An acidic protein surface poses a particular chemical problem: its carboxylates are well solvated, and a binder that displaces their water must offer salt bridges or hydrogen bonds in return. The site considered here, on the molecular chaperone Tir, consists of β-strands and adjoining loops in which aspartates and glutamates lie among nonpolar side chains. All structures and binding outcomes described below are computed, and none has been measured.

Target sequence: MSENFKKVKAFLQELEYTILQENSDEELFVVEKDDAGITNLIIDCEDPIVIIEGVLFDVKTKTTELFESLLKKNREIIHGAFVLDETGTKVFFRDTLQLENLDLNELEASLNSLELLLSEYATEIIEFSK

Starting antibody Fv: VH: QVQLKQSDAELVKPGASVKISCKASGYEFTIYAMHWVKQKPEQGLDWIGYIKARRGRAKYNEKFKDKVTLTADKSSSTASMHLNSLTSEDSAVYFCKRSEDPKDYWGQGTTLTVSS VL: DILMTQSHKFMSTSVGDRVSITCKASQDVEDELAWYQQKPGRSPKVLIYSASTRSTGVPDRFTGSGSGTDFTLTISNVQSEDLTDYFCQQDYSKPRTFGVGTKLELK

Predicted starting complex, target first:
Amino acid sequence: MSENFKKVKAFLQELEYTILQENSDEELFVVEKDDAGITNLIIDCEDPIVIIEGVLFDVKTKTTELFESLLKKNREIIHGAFVLDETGTKVFFRDTLQLENLDLNELEASLNSLELLLSEYATEIIEFSK
Amino acid sequence: QVQLKQSDAELVKPGASVKISCKASGYEFTIYAMHWVKQKPEQGLDWIGYIKARRGRAKYNEKFKDKVTLTADKSSSTASMHLNSLTSEDSAVYFCKRSEDPKDYWGQGTTLTVSS
Amino acid sequence: DILMTQSHKFMSTSVGDRVSITCKASQDVEDELAWYQQKPGRSPKVLIYSASTRSTGVPDRFTGSGSGTDFTLTISNVQSEDLTDYFCQQDYSKPRTFGVGTKLELK
């Protein structure tokens, strides 16, 4: 188990995330924070970066209006972004941070951005998933 | 239920290349590494390496680094091992396995025979 | 690479007996050792992980012990289905390495 993986674990615990899965060979966590609406969030240590990824919704109908709306919302997101999967059928939150000298504040800022995104766009995410 | 289904046995000529596949089901393919193991008759097991499907990042036992290429296809939940420049020393049973104790899952094995 | 040594390739026993299979690591692997059972033509099956923790569904007659460099798999009340191959594997350092195995045979 790498020192960076142990460090990220300690940060997640300090931020009161529940670790659902800890895969030490893959250097990956699956986490949740129920009171923030975060479920099955992936924290993936891929030296030299950590990748934070969570599925937000499935795309039922691909439209220019949907994708334009998501791209415009990305201007308002402080850390991370709405992204599509390779097939264009799922929308994710995704952020990447450098592992070198990663501190609690940096990880917290990325996770708080997701928390804010979910609280601010909850209604629209529900409508987009219909 | 977790299952790892490997491709059928292969009979190939020296100098050729071969692809052995491992189709995963019953779990989230992208959060577990897929490991590959070689077993020759009457010999121990050799760990070949693993691949992490999320980004296709592979790590290899140095012994196999020039022989093997590991790939993963997230859309089909299939990991594959490519062996190049085959010799009789590559004749073996090859297993895929999902990592993580306590739930250690193995494919059924793929027999590779390299014969002229 | 960490060499895993099983001193006996073959061990003879009788149904109902108690047998111990040993495994020695060339360096300290803490408790990061697993024991596997493999029947002919089948894939390996984990019996014990973390030196002493029995995997789900493994009978109580299988017991793992040891730490550091010296490890033992003990089978009490040997059954006929237990007469097969057993090997250890360390998960402490890459590359992960295996013992060559011990075949348990009917006396």

Binder residues carry the prefix HC (heavy chain) or LC (light chain), and unprefixed residues belong to the target. Numbering is sequential along each chain and follows no antibody scheme.

In the starting model, HC Lys52, HC Arg54 and HC Arg57 form a network of salt bridges with Asp44, Glu46 and Glu53, while LC Lys94 and LC Arg96 pair with Asp25. HC Glu100 and LC Asp91 also lie near Asp25, and HC Ile31 rests against Leu28 and Val30. Each variant is made from the working design, the best obtained so far.

## Variant 1: HC I31K/R55H/E100Y

If HC I31K/R55H/E100Y is made, binding is predicted to be poorer. The swaps span all three heavy-chain CDRs, replacing the isoleucine on Leu28 and Val30, the arginine against Glu46 and Ile51, and the glutamate hydrogen-bonded to the Ser24 backbone. The variant cannot be placed reliably on the target, so its contacts offer no explanation. The starting design stays.

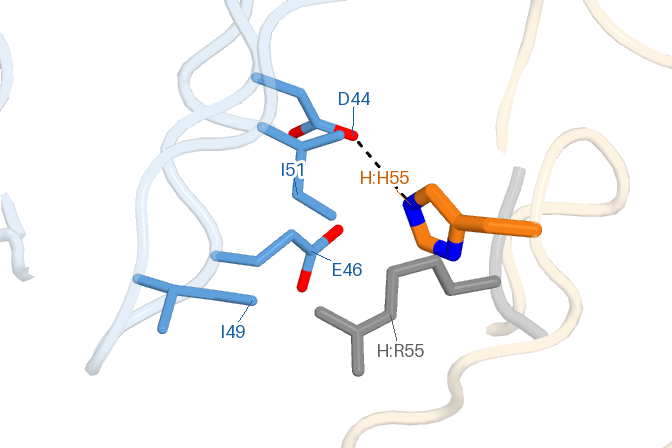
HC R55H is shown near Asp44, Glu46, Ile49 and Ile51, with the old side chain gray, the new one orange and target residues blue. Throughout, dashed lines are the polar contacts of just the one model drawn; some don't hold up in repeat predictions, and the text doesn't count them.

## Variant 2: HC R55W/E100D/D104S

With HC R55W/E100D/D104S engineered in, the binder is expected to be a looser partner. An indole replaces the arginine beside Glu46, the acid reaching Ser24 is shortened, and a CDR-H3 aspartate with no persistent target contact becomes serine. The binding geometry is uncertain, no single swap can be blamed, and none is kept.

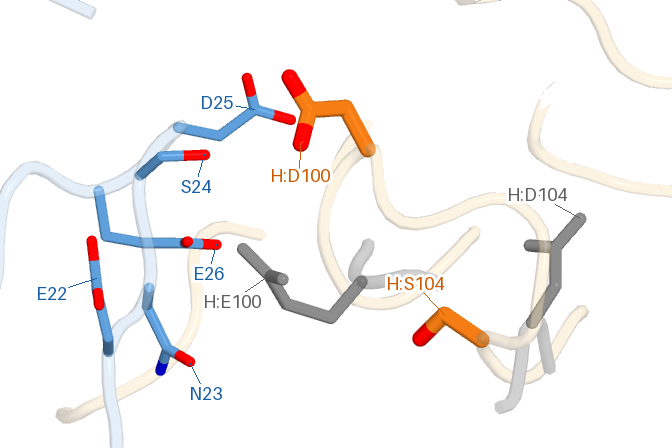
HC E100D/D104S is overlaid on the earlier design's pose, alongside target residues Glu22 to Glu26.

## Variant 3: HC H35K/R55L

Benchmarked against the working design, HC H35K/R55L ranks lower for predicted binding. HC His35 in CDR-H1 only grazes Asp25, and HC Arg55 in CDR-H2 lies against Glu46 and Ile51. Lysine beside an acid and leucine beside an isoleucine are both chemically plausible, but no dependable structure emerges to show what either does. Both swaps are dropped.

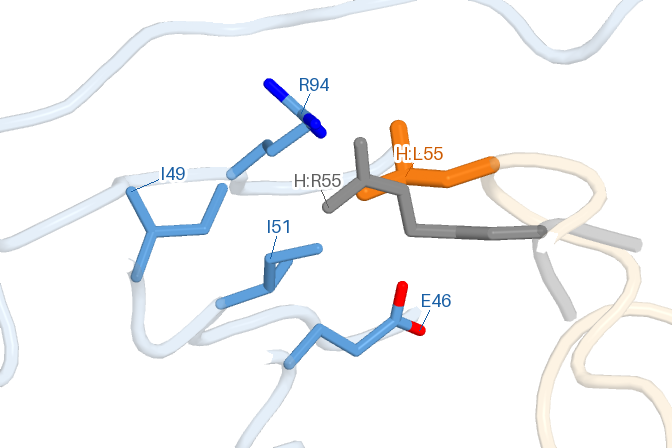
HC R55L is shown with Glu46, Ile49, Ile51 and Arg94.

## Variant 4: HC Y50F/S99I and LC D91S

The modelled interaction of HC Y50F/S99I with LC D91S gains strength over the working design. In CDR-H2, HC Phe50 packs against Asp25 and Glu26, where the tyrosine only brushed Asp25. HC S99I in CDR-H3 trades a marginal contact with Asp25 for one with Asn23. LC Ser91 in CDR-L3 makes no lasting contact, but removing a carboxylate near Asp25 plausibly relieves repulsion.

The binder also shifts. HC Ile31 meets Ile42, HC His35 hydrogen-bonds to Glu26, and HC Lys52 packs against Glu46, while CDR-H1 releases Asn23 and HC Arg54 leaves Ile42. The three swaps cannot be credited separately, and all are carried forward.

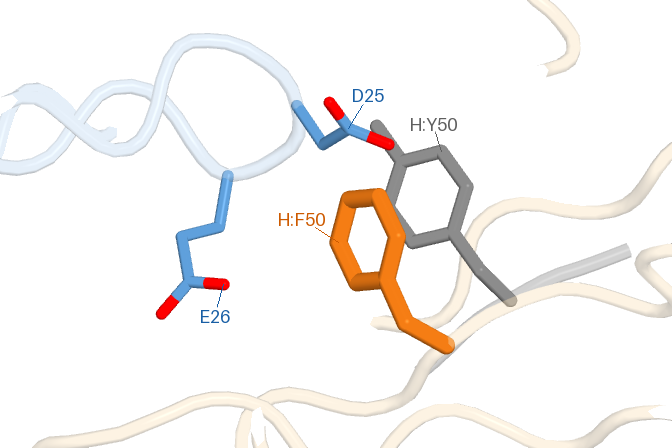
HC Y50F is shown beside Asp25 and Glu26.

## Variant 5: HC H35F/D101N

HC H35F/D101N strengthens predicted binding. HC Phe35 keeps the histidine's packing against Asp25 but gives up its hydrogen bond to Glu26. In CDR-H3, HC Asn101 hydrogen-bonds to the backbone of Glu22, a residue the aspartate scarcely reached. A neutral amide able to donate hydrogen bonds may suit this acidic stretch better than a carboxylate, although neither swap is isolated. Both join the working design.

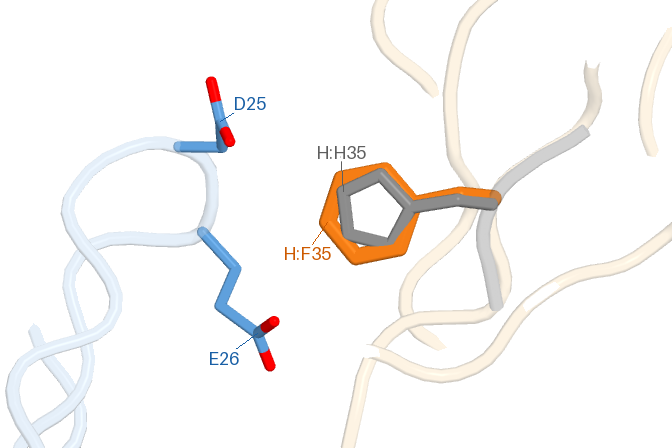
HC H35F is shown beside Asp25 and Glu26.

## Variant 6: HC I31Y/F50K

Once HC I31Y/F50K is introduced, the binder is predicted to hold the target far more loosely. The swaps replace the isoleucine on Ile42 and the ring against Asp25 and Glu26. Burying a new hydroxyl or ammonium group could be costly, but without a trustworthy model of the complex this remains conjecture. The working design is unchanged.

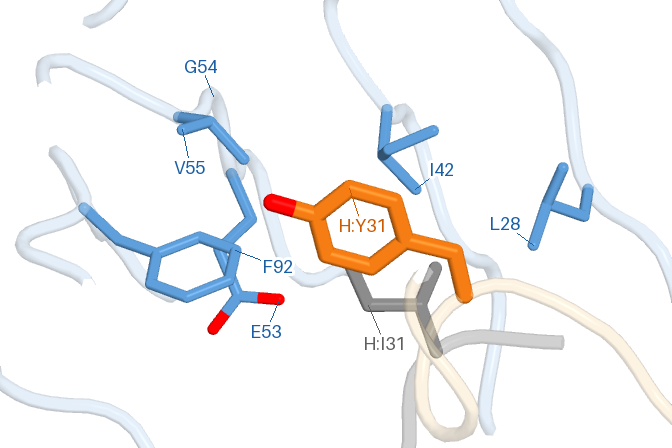
HC I31Y is overlaid on the earlier design's pose, among Leu28, Ile42, Glu53, Gly54, Val55 and Phe92.

## Variant 7: HC R55W and LC K94L

If HC R55W and LC K94L are made together, binding is expected to be far poorer. In the working design, HC Arg55 engages both the carboxylate and the backbone of Glu46, and LC Lys94 in CDR-L3 hydrogen-bonds to the backbone of Ser24 and Asp25. Two cations are thus withdrawn from an acidic site. Their replacements cannot be located with confidence, and the variant is discarded.

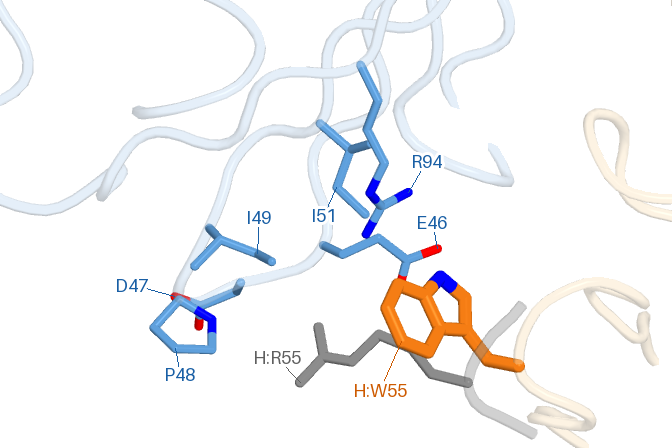
HC R55W is shown with Glu46, Asp47, Pro48, Ile49, Ile51 and Arg94.

## Variant 8: HC R55W/E100S and LC R96F

Engineering in HC R55W/E100S and LC R96F is predicted to give the target a far looser partner. The side chains removed supply salt bridges to Glu46 and Asp25 and, from HC Glu100, a hydrogen bond to Gln21. Aromatic rings cannot reproduce those ion pairs, but the variant's placement is unresolved and the loss cannot be apportioned. None of the swaps is retained.

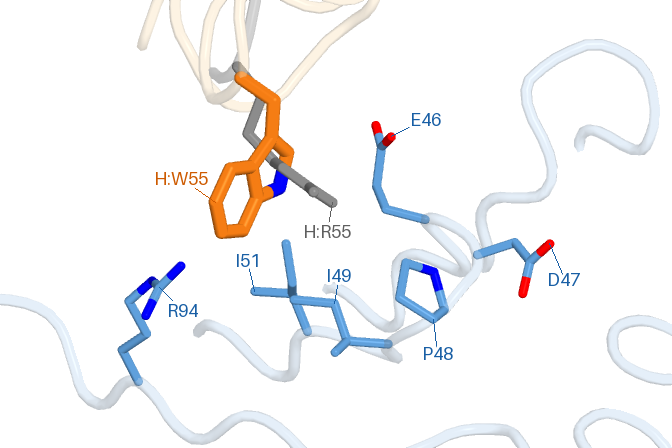
HC R55W is shown near target residues Glu46 to Ile49, Ile51 and Arg94.

## Variant 9: HC E100H

Compared with the working design, HC E100H ranks lower for computed binding. Histidine preserves both the hydrogen bond and the packing with Gln21, but the neighbouring HC Asn101 loses its bond to the Glu22 backbone. The ring may therefore disturb the local fit of CDR-H3, outweighing any benefit of shedding a negative charge. The glutamate stays.

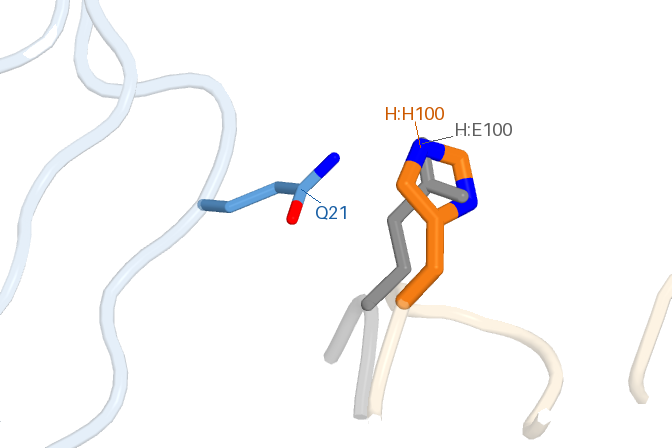
HC E100H is shown beside Gln21.

## Variant 10: HC R55W

With HC R55W alone, the predicted interaction keeps roughly the strength of the working design. Tryptophan forfeits the salt bridge and backbone hydrogen bond to Glu46 and instead lies against Glu46, Ile49 and Ile51, so nonpolar contact apparently compensates. This suggests that the large losses in variants 7 and 8 depend on the accompanying swaps. With no clear gain, the arginine is retained.

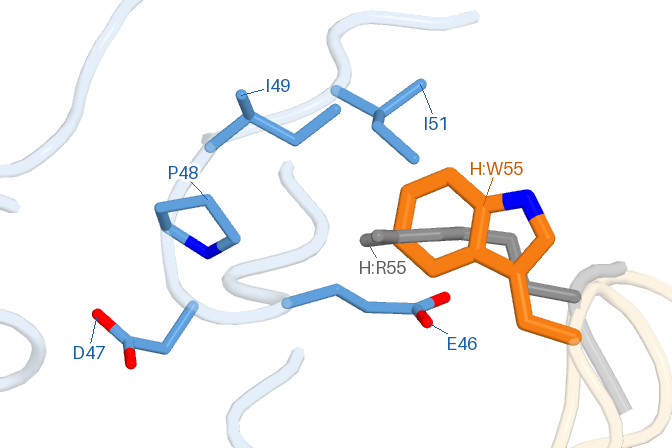
HC R55W is shown with Glu46, Asp47, Pro48, Ile49 and Ile51.

## Variant 11: HC E28D/N101K and LC R96Q

HC E28D/N101K with LC R96Q greatly weakens predicted binding. In CDR-H1, the shorter HC Asp28 loses the glutamate's contact with Phe92. HC Lys101 does not keep the bond to Glu22, and LC Gln96 offers Asp25 a hydrogen bond in place of a salt bridge.

The binder shifts as well, gaining some packing on Gln21 and Ile51 but bringing HC Arg55 near the like-charged Arg94 and breaking a salt bridge between HC Arg54 and Glu46. Poorer charge pairing is a plausible cause, though no one swap is singled out. All three are dropped.

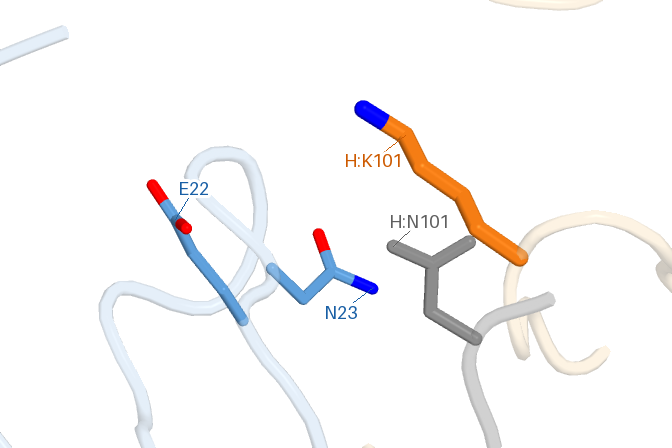
HC N101K is shown beside Glu22 and Asn23.

## Variant 12: LC K94L

Once LC K94L is in place, the binder is expected to bind far more loosely. The leucine side chain cannot donate the lysine's hydrogen bonds to the backbone of Ser24 and Asp25, and it finds no stable contact of its own. HC Phe50 also loses touch with Glu26. The lysine appears to anchor this target loop, and its removal could suffice to explain variant 7. It remains in the working design.

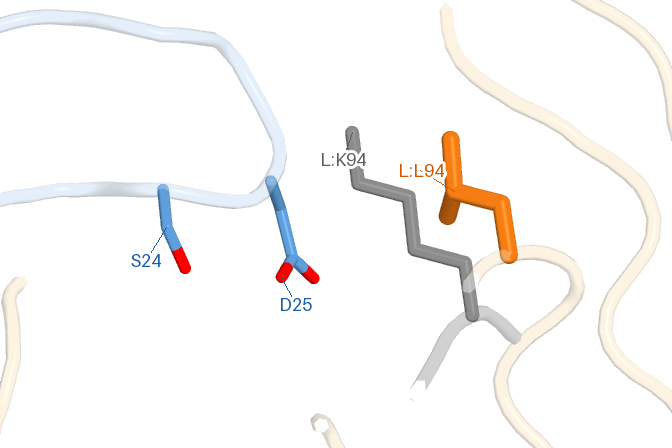
LC K94L is shown beside Ser24 and Asp25.

## Variant 13: HC E100D

If HC E100D is made, predicted binding is poorer. Aspartate keeps the charge and the hydrogen bond to Gln21 but, being one methylene shorter, no longer packs against it. Together with the histidine result, this suggests that reach and shape matter at this position. The glutamate again stays.

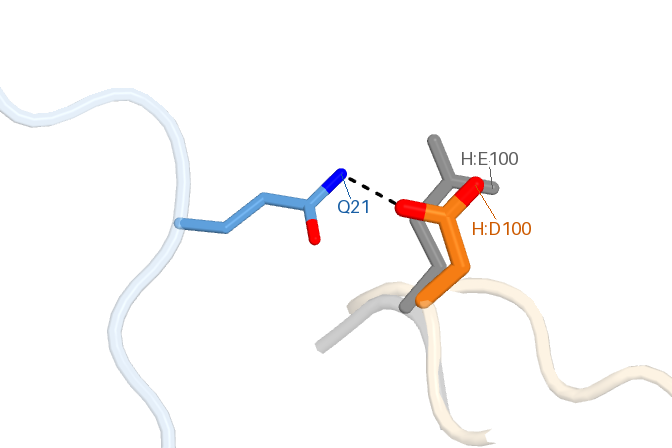
HC E100D is shown beside Gln21.

## Variant 14: HC I31F

With HC I31F engineered in, the binder is predicted to be a far tighter partner. Where isoleucine touches only Ile42, phenylalanine spreads across Ile42, Glu53, Gly54, Val55 and Phe92. Since Gly54 has no side chain, it probably leaves a largely nonpolar hollow that a flat ring can fill. Elsewhere, HC Glu28 gains packing on Val55, as do HC Arg55 and HC Arg57 on Glu46, while HC Lys52 loses its packing there and HC Phe50 withdraws from Asp25 and Glu26.

The contrast with tyrosine in variant 6 could reflect either its hydroxyl or the accompanying HC F50K. The phenylalanine is kept.

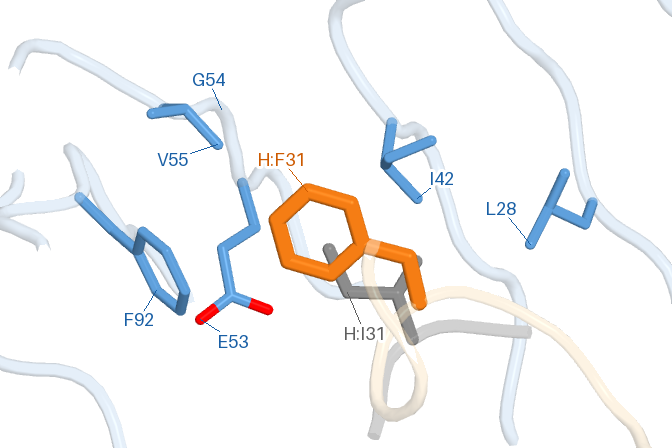
HC I31F is shown among Leu28, Ile42, Glu53, Gly54, Val55 and Phe92.

## The resulting design

The best design overall carries HC I31F/H35F/Y50F/S99I/D101N and LC D91S. It is predicted to bind far better than the starting Fv, and its interface is modelled with confidence.

Final sequence: VH: QVQLKQSDAELVKPGASVKISCKASGYEFTFYAMFWVKQKPEQGLDWIGFIKARRGRAKYNEKFKDKVTLTADKSSSTASMHLNSLTSEDSAVYFCKRIENPKDYWGQGTTLTVSS VL: DILMTQSHKFMSTSVGDRVSITCKASQDVEDELAWYQQKPGRSPKVLIYSASTRSTGVPDRFTGSGSGTDFTLTISNVQSEDLTDYFCQQSYSKPRTFGVGTKLELK

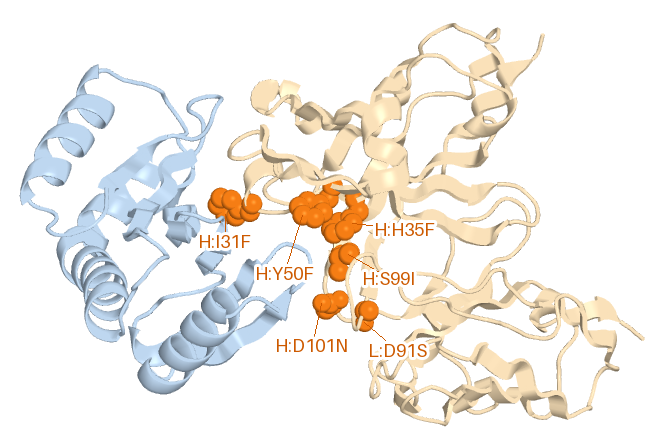
The whole final complex is shown with the target pale blue, the binder pale orange and the side chains that differ from the start as orange spheres.

The predictions favor a binder that combines cations at the target's acidic groups with a nonpolar ring on its strands. Single swaps give the firmest support to HC Phe31 over the patch around Ile42, LC Lys94 at the backbone of Ser24 and Asp25, and HC Glu100 against Gln21. In the final model, LC Arg96 pairs with Asp25, HC Lys52 with Asp44, and HC Arg54 with Asp44 and Glu53, although none is tested alone. A neutral LC Ser91, the amide of HC Asn101, and the nonpolar HC Phe35, HC Phe50 and HC Ile99 are favored only as parts of combinations. HC position 55 accepts either arginine or tryptophan.

The predictions disfavor replacing LC Lys94 with a nonpolar side chain such as leucine, and exchanging HC Glu100 for aspartate or histidine. They also give no support to adding positive charge indiscriminately, since every combination that introduces a lysine fares worse. Charge appears to help on this target where the side chain can reach a specific partner.